Student: The target is a bacterial thioesterase domain-containing protein.

Target sequence: MKHTFEQKVYYSDTDAYGVVWHGSYLRWLEMGRVEYCEDLGLNLIELEKQDIVMPVTNMNIRYKASGRLNDIVVVDTWIRKITPVTVVFEQTIKNKDSGKLFIQAEFEVVAIRNNGSLHRRMPEVLKNAFEKVLSSCPV

Starting nanobody, numbered sequentially along the chain: QVQLVESGGGLVQAGGSLRLSCAASGFTSSYSTMAWYRQAPGKEREWVAAIYRGRGRIKYADSVKGRFTISRDNAKNTVYLQMNSLKPEDTAVYYCYVVNMDHYWGQGTQVTVSA

The two are predicted to dock like this:
């Protein structure tokens, strides 16, 4: 299962060098991961009520090339692997028109309680949601 | 308590059209992923179309692209499936499916397409 969205580069996304500021990519990557989970039926507010939060615990980001004002970027998000306690997302950001790779990224996410302690095993609501990643059904 | 009620099924000749409806109740109307599945006799249940939360994202199975249209009315918490250019192989029980923290299925509505 892969989530894809397009994002235009605006003035506020660029830096003093005239290219996309490296932090703007991080915002778009987060949007991709959040919407991936929302497509699976997960609601962050409802998860918090069930004592479940999903922080990023590790990220690896490679800045391959620079985007510019008025580019349209394509943000792709998919799950690379699921363990009993983690989800590893893989993401890319490319120029829509040329296919030029701007970003290749990996994000490790864990399920923890509101007080910061680990769940001993992945909560059932998350397990049921991520079950669809291994099937031919998109939801 | 979540309830899903399908309607609009029936018998139609090949090339005809039907519009299925699924009214959902028992959860908030914001941001559910909604879908249609179908199951023909002797086959596994298969995905047909989905309308995801936000941004108007919609996906179709290859077998129905260009013939079926999924839509939703968020005020009524209702999802629709407009089925055009129907074929005998579209004959199945059609199930409404909603994902909102849990997975919910309707009881199904029969669609029969005669040659």
């Amino acid at each position: 299962m892969k989530h894809t969205f397009e994002q235009k580069v605006y003035y506020s996304d660029t830096d003093a060098y005239g290219v996309v500021w490296h932090g703007s990519y991080l915002r778009w990557l987060e949007m991709g991961r959040v919407e991936y989970c929302e497509d699976l039926g997960l609601n962050l507010i409802e998860l918090e009520k069930q004592d479940i939060v999903m922080p990023v615990t590790n990220m690896n980001i490679r800045y391959k090339a620079s985007g510019r004002l008025n580019d349209i970027v394509v943000v792709d998000t998919w799950i690379r692997k699921i363990t009993p306690v983690t989800v590893v997302f893989e993401q890319t950001i490319k120029n829509k028109d040329s296919g030029k790779l701007f970003i290749q990224a990996e994000f490790e996410v864990v399920a923890i309680r509101n007080n910061g302690s680990l769940h001993r095993r992945m909560p059932e609501v998350l397990k049921n949601a991520f079950e669809k990643v291994l099937s031919s059904c998109p939801v | 308590q979540v309830q899903l009620v399908e309607s609009g099924g029936g018998l139609v000749q090949a090339g005809g059209s039907l519009r299925l409806s699924c009214a959902a109740s028992g959860f908030t109307s914001s941001y559910s992923t909604m879908a249609w599945y179908r199951q023909a006799p002797g086959k596994e249940r298969e995905w047909v179309a989905a309308i995801y939360r936000g941004r108007g994202r919609i996906k179709y199975a290859d077998s129905v692209k260009g013939r079926f249209t999924i839509s939703r009315d968020n005020a009524k918490n209702t999802v629709y499936l407009q089925m055009n250019s129907l074929k005998p192989e579209d004959t199945a029980v059609y199930y409404c499916y909603v994902v909102n923290m849990d997975h919910y299925w309707g009881q199904g509505t029969q669609v029969t397409v005669s040659a």

The structures and binding effects we discuss are all inferred by computation, not measured. In the first round, is binding up, down or flat after V99R?

Tutor: Down, by prediction. Val99, in the binder's CDR3 loop, rests against the target's Leu40 and Gly41. With arginine there, the binder cannot be placed reliably, so no new contacts explain the loss. The starting design remains the incumbent, our best so far.

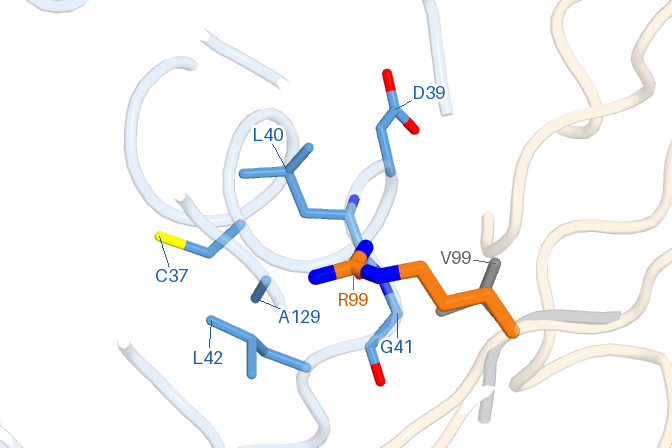
V99R is laid onto the earlier pose, with the old side chain gray, the new one orange, and target residues including Leu40 and Gly41 blue. These views use one predicted model apiece and draw its polar contacts as dashes; some don't hold up in repeat predictions, and the text doesn't count them.

Student: Tell me plainly whether R53A, G54S and V99R together help or harm binding.

Tutor: They are predicted to help. In CDR2, Ala53 gives up most of the arginine's contact with target Glu38. However, where glycine has no steady partner, Ser54 hydrogen-bonds to the target's His3 and Asp39 and lies against Glu35. Binder Arg99 now bonds to the target's Leu40 backbone and touches Ala129. Since V99R alone does harm, the CDR2 changes probably matter, though their shares cannot be separated. All three enter the incumbent.

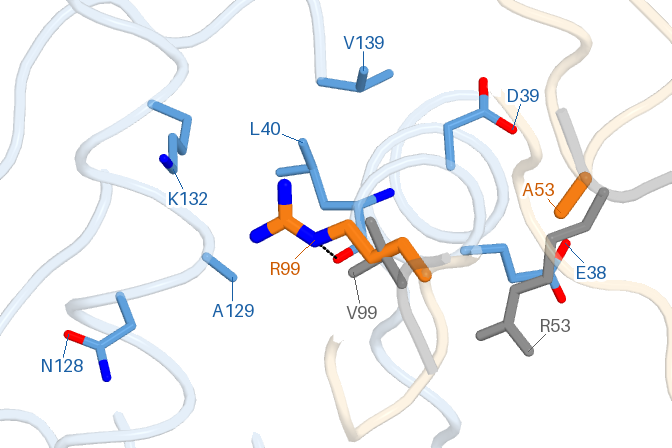
V99R and R53A are shown with target Glu38, Asp39, Leu40 and Ala129.

Student: What is the net effect of adding Y52W and R99H?

Tutor: Essentially none on predicted binding. In CDR2, Trp52 trades tyrosine's hydrogen bond to the target's Pro138 backbone for one to Asp39, while binder His99 leaves target Leu40 for Gly41. Other hydrogen bonds form and break, and the changes may cancel. The incumbent stays.

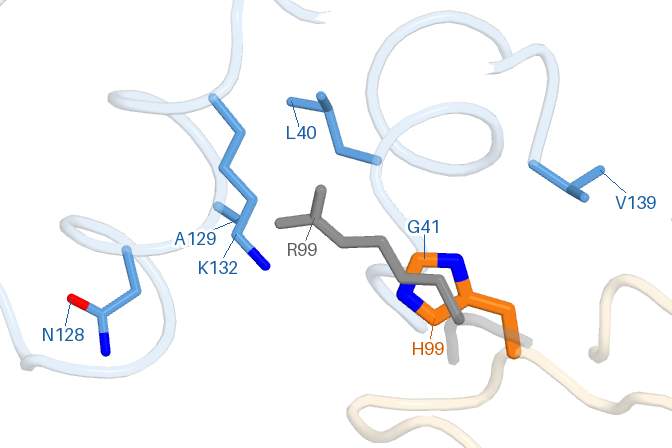
R99H is shown near target Leu40, Gly41 and Ala129.

Student: Would an A50S variant lose its grip?

Tutor: Yes, its modelled grip loosens greatly. Ala50 in CDR2 only grazes target Val139, yet the serine variant has no dependable pose. A hydroxyl may be unwelcome beside that nonpolar side chain, but so slight a contact hardly explains the size of the loss. Alanine stays.

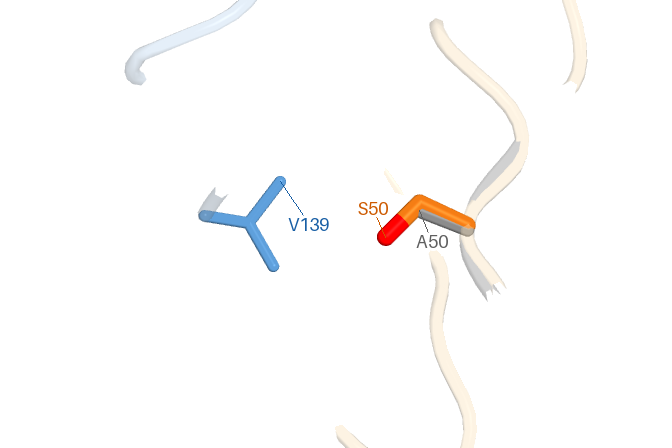
A50S is laid onto the earlier pose beside target Val139.

Student: Are Y52F, S54K and K59V tolerated without loss of affinity?

Tutor: No, predicted affinity falls. These CDR2 substitutions remove the Tyr52 and Ser54 hydroxyls, from residues that hydrogen-bond to the target's Pro138, His3 and Asp39, and replace Lys59, which brushes target Pro138. The variant's placement is uncertain, so lost hydrogen bonding is only a plausible cause. None is kept.

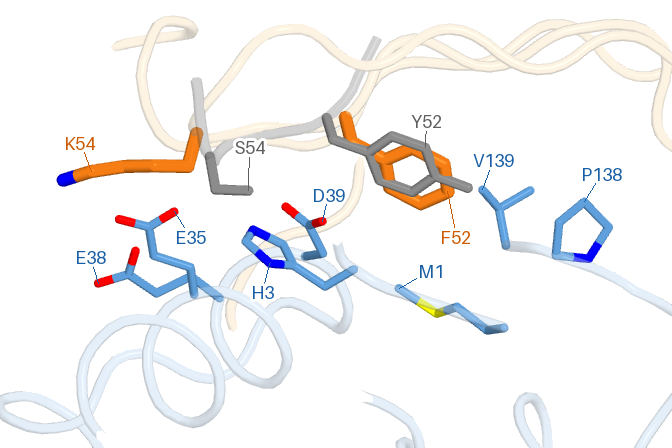
Y52F and S54K are shown with target His3, Asp39 and Pro138.

Student: Up, down or flat after Y52S, R99P and M101I?

Tutor: Far down, in the prediction. The incumbent's Tyr52 lies against target Asp39 and Val139, its Arg99 bonds to target Leu40, and its Met101 in CDR3 covers a target patch including Leu42 and Leu47. No convincing pose emerges for the variant. Lost packing or a loop constrained by proline could be responsible. The incumbent stands.

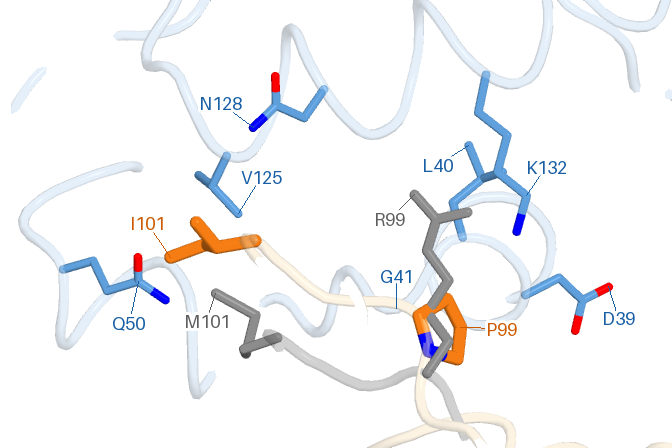
R99P and M101I are shown near target Leu40, Gly41 and Val125.

Student: Does S54P alone help or harm?

Tutor: It harms predicted binding severely. Binder Ser54 hydrogen-bonds to target Asp39 through both side chain and backbone, and also to target His3. Proline has neither a hydroxyl nor a backbone NH, which may be why the variant finds no reliable pose. Serine stays.

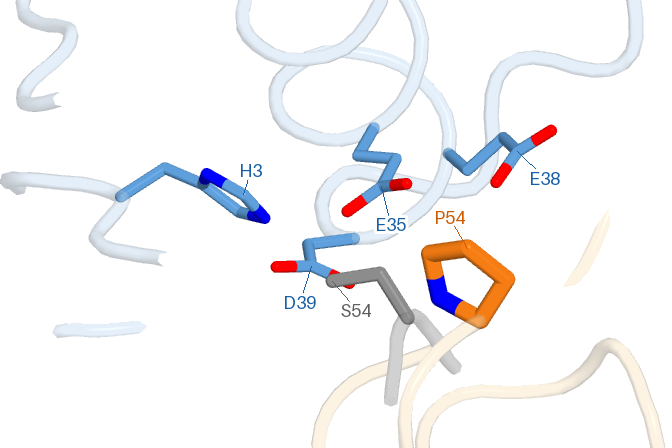
S54P is laid onto the earlier pose near target His3, Glu35 and Asp39.

Student: What is the net effect of N100F?

Tutor: A large gain in computed binding. Asn100 in CDR3 merely skims the target's Leu40 and Gly41, whereas phenylalanine settles against its Asn43 and Glu46. Even polar residues offer carbon surfaces for a ring to cover, which probably helps here. Binder Ala53 also gains contact with target Glu38. Phe100 joins the incumbent.

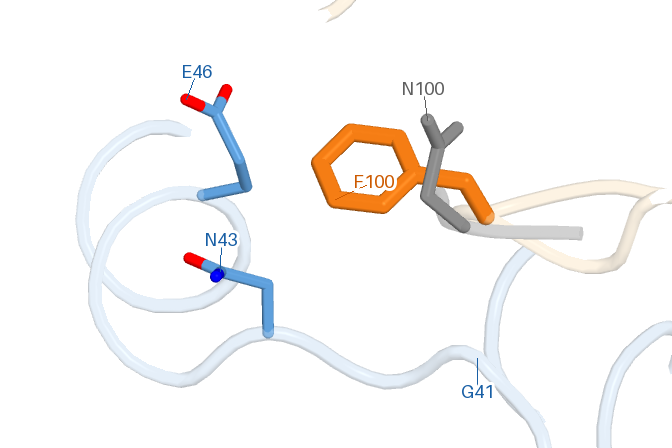
N100F is shown with target Gly41, Asn43 and Glu46.

Student: Would Y97D loosen the grip?

Tutor: Yes, the expected grip is much weaker. Tyr97 in CDR3 leans on Val139, the target's last residue. Aspartate offers a short, charged group in place of a broad ring, presumably a poor partner for valine, though the variant's pose is too uncertain to tell. Tyrosine stays.

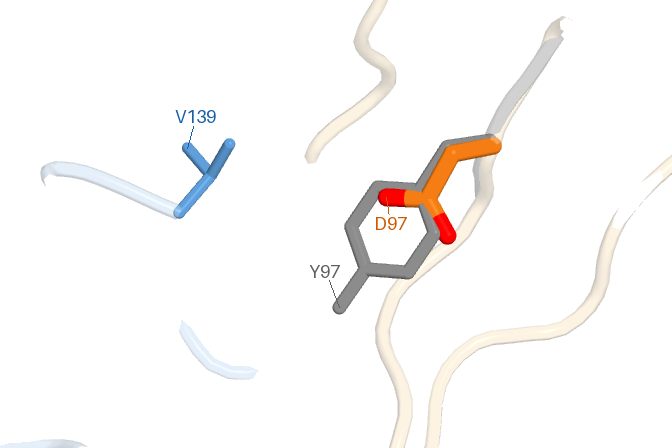
Y97D is laid onto the earlier pose beside target Val139.

Student: Is R55F tolerated?

Tutor: No, predicted affinity drops sharply. Arg55 in CDR2 touches target Phe5 and forms a salt bridge with target Glu35. Phenylalanine instead meets the target's Met31 and Val34, and the binder shifts, its Thr33 and Tyr37 losing hydrogen bonds to the target backbone. The charge pair seems to help hold the whole binder in position. Arginine stays.

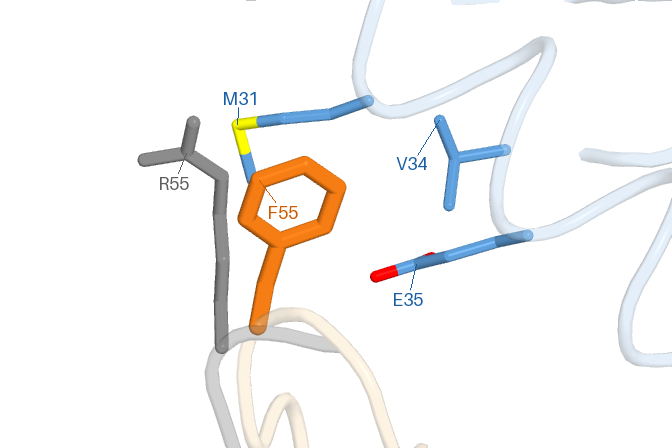
R55F is shown near target Met31, Val34 and Glu35, with the old binder laid onto the new pose.

Student: Is binding up, down or flat with D102G and H103D?

Tutor: Up, as modelled. In CDR3, Gly102 loses aspartate's faint contact with target Asn128, and Asp103 exchanges histidine's bond to the Asn128 backbone for a salt bridge with target Lys132. Binder Arg99 switches its hydrogen bonding to the target's Asp39 backbone, and binder Ala35 meets target Val139. The new charge pair is a likely contributor, but this round does not isolate it. Both substitutions carry forward.

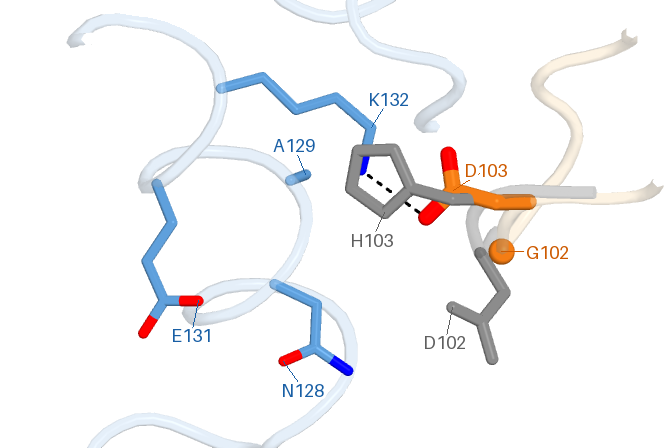
H103D and D102G are shown near target Asn128 and Lys132.

Student: Do S29G and D103S help or harm?

Tutor: They do great harm to predicted binding. Position 29 in CDR1 has no steady target contact either way, while binder Ser103 scarcely reaches target Lys132. The missing salt bridge is the natural suspect, although glycine could also make CDR1 floppier. Neither is kept.

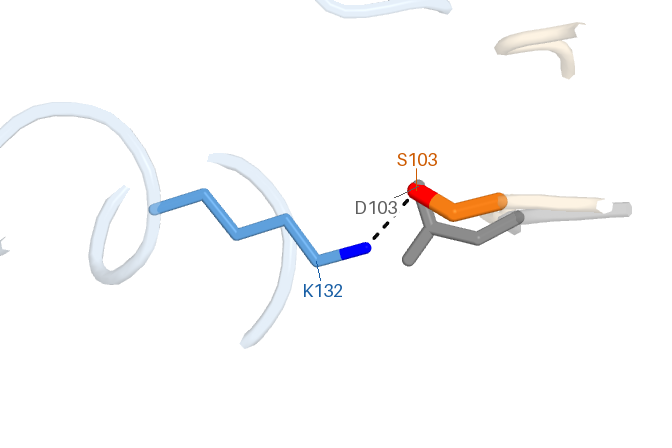
D103S is shown with target Lys132.

Student: What does T33Y do on balance?

Tutor: It gives a net loss in computed binding. Thr33 in CDR1 bonds to the target's Asp39 backbone and sits against Val139, but tyrosine hardly engages either. The binder's framework Tyr37 also loses its bond to the target's Val139 backbone. The ring may be too large for this spot, and threonine stays.

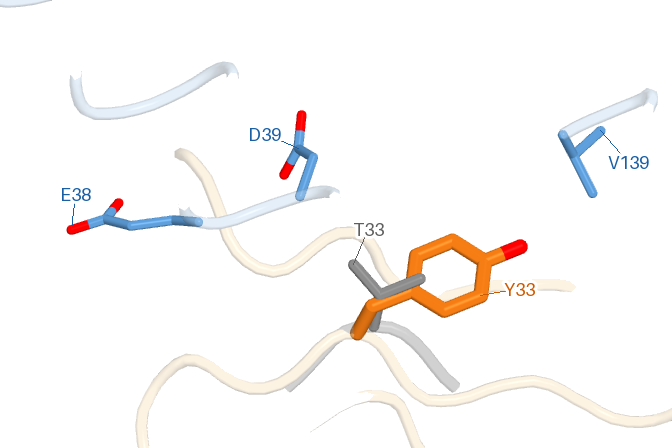
T33Y is shown with target Glu38, Asp39 and Val139.

Student: Would the binder lose grip with A35L, R57Y and K59R?

Tutor: Yes, its predicted grip loosens. Leu35 in CDR1 still touches target Val139. In CDR2, Tyr57 gives up arginine's salt bridge with target Asp39 for glancing contacts, and Arg59 engages target Pro138 less than lysine does. Losing the charge pair or crowding the target's tail could each matter. The incumbent is unchanged.

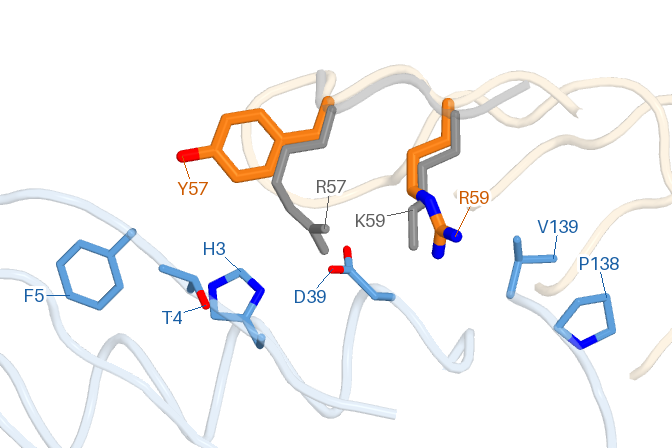
R57Y and K59R are shown near target Phe5, Asp39 and Pro138.

Student: Are Y97I and F100L tolerated?

Tutor: No, the modelled affinity is far lower. Binder Ile97 loses tyrosine's contact with target Val139, and binder Leu100 leaves the target's Asn43 and Glu46, only brushing Gly41. Hydrophobicity apparently cannot replace the reach of these rings, though the loss cannot be divided between them. Both aromatics stay.

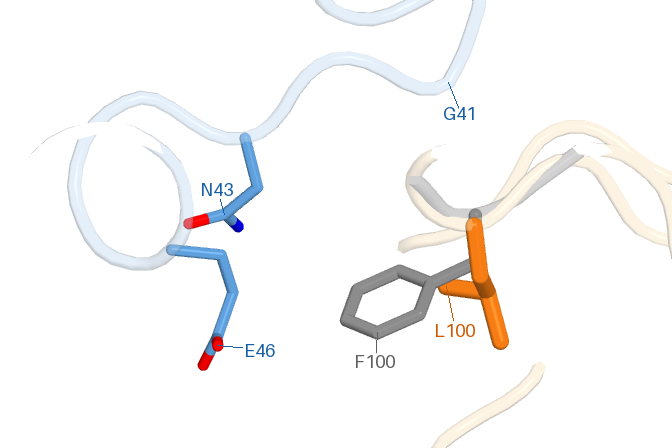
F100L is shown with target Gly41, Asn43 and Glu46.

Student: Up, down or flat after R99L?

Tutor: About flat, by prediction. Like arginine, leucine contacts the target's Leu40, Lys132 and Val139. It loses the bond to the target's Asp39 backbone, but also removes a positive charge near Lys132, to which binder Tyr97 now hydrogen-bonds. These effects may balance. The incumbent keeps arginine.

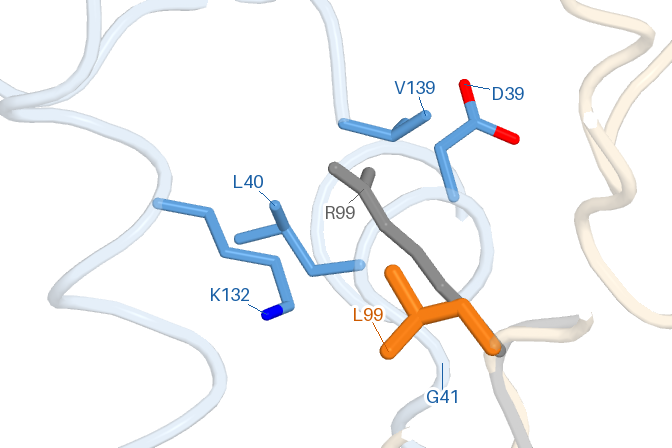
R99L is shown with target Asp39, Leu40, Lys132 and Val139.

Student: Plainly, does M101S help or harm?

Tutor: It is expected to harm binding. Serine keeps the backbone hydrogen bond with target Gly41 but loses methionine's contacts with the target's Leu42, Asn43, Glu46, Leu47 and Val125. That suggests the long, nonpolar side chain contributes in its own right. Methionine stays.

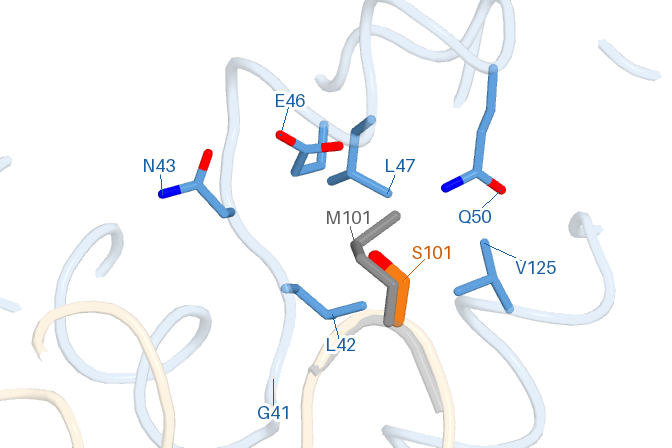
M101S is shown near target Gly41, Leu42, Leu47 and Val125.

Student: What is the net effect of D103W?

Tutor: A large loss in predicted binding. Tryptophan lies against the target's Asn128 and Lys132 but cannot form aspartate's salt bridge. Together with the round containing D103S, this suggests that charge matters more here than contact area. Aspartate stays.

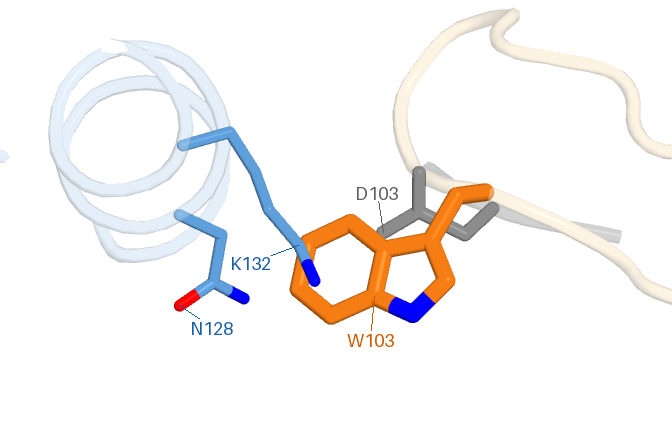
D103W is shown with target Asn128 and Lys132.

Student: Which design is best overall?

Tutor: The incumbent carrying R53A, G54S, V99R, N100F, D102G and H103D. It is predicted to bind far better than the start, and its interface is modelled with confidence.

Its sequence: QVQLVESGGGLVQAGGSLRLSCAASGFTSSYSTMAWYRQAPGKEREWVAAIYASRGRIKYADSVKGRFTISRDNAKNTVYLQMNSLKPEDTAVYYCYVRFMGDYWGQGTQVTVSA

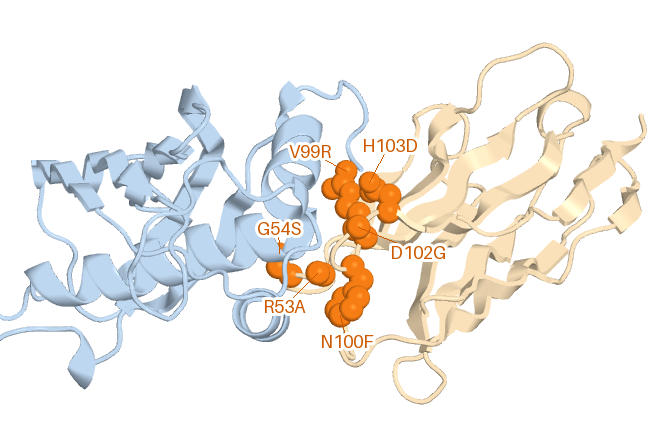
The whole final complex shows the target in pale blue and the binder in pale orange, with side chains that differ from the start as orange spheres.

Student: So what does this target want from a binder?

Tutor: At the target's acidic helix, the predictions favor hydrogen-bond donors and positive charges. Binder Arg55 pairs with target Glu35, while the binder's Thr33, Ser54 and Arg57 converge on target Asp39. At target Lys132, they favor a negative partner, binder Asp103.

Along the target's stretch from Gly41 to Leu47, they favor an aromatic ring at binder position 100 and a long, nonpolar side chain at 101. The target's tail, Cys137 to Val139, nestles among the binder's aromatic Tyr37, Trp47, Tyr52 and Tyr97, with small alanines at 35 and 50. Binder position 99 depends on context: arginine is unfavorable alone in the starting design, yet about equal to leucine in the final one.

The predictions argue against trading salt bridges for bulky rings, shortening the CDR3 side chains at 97, 100 and 101, or placing proline at 54, tyrosine at 33 or even a small polar serine at 50.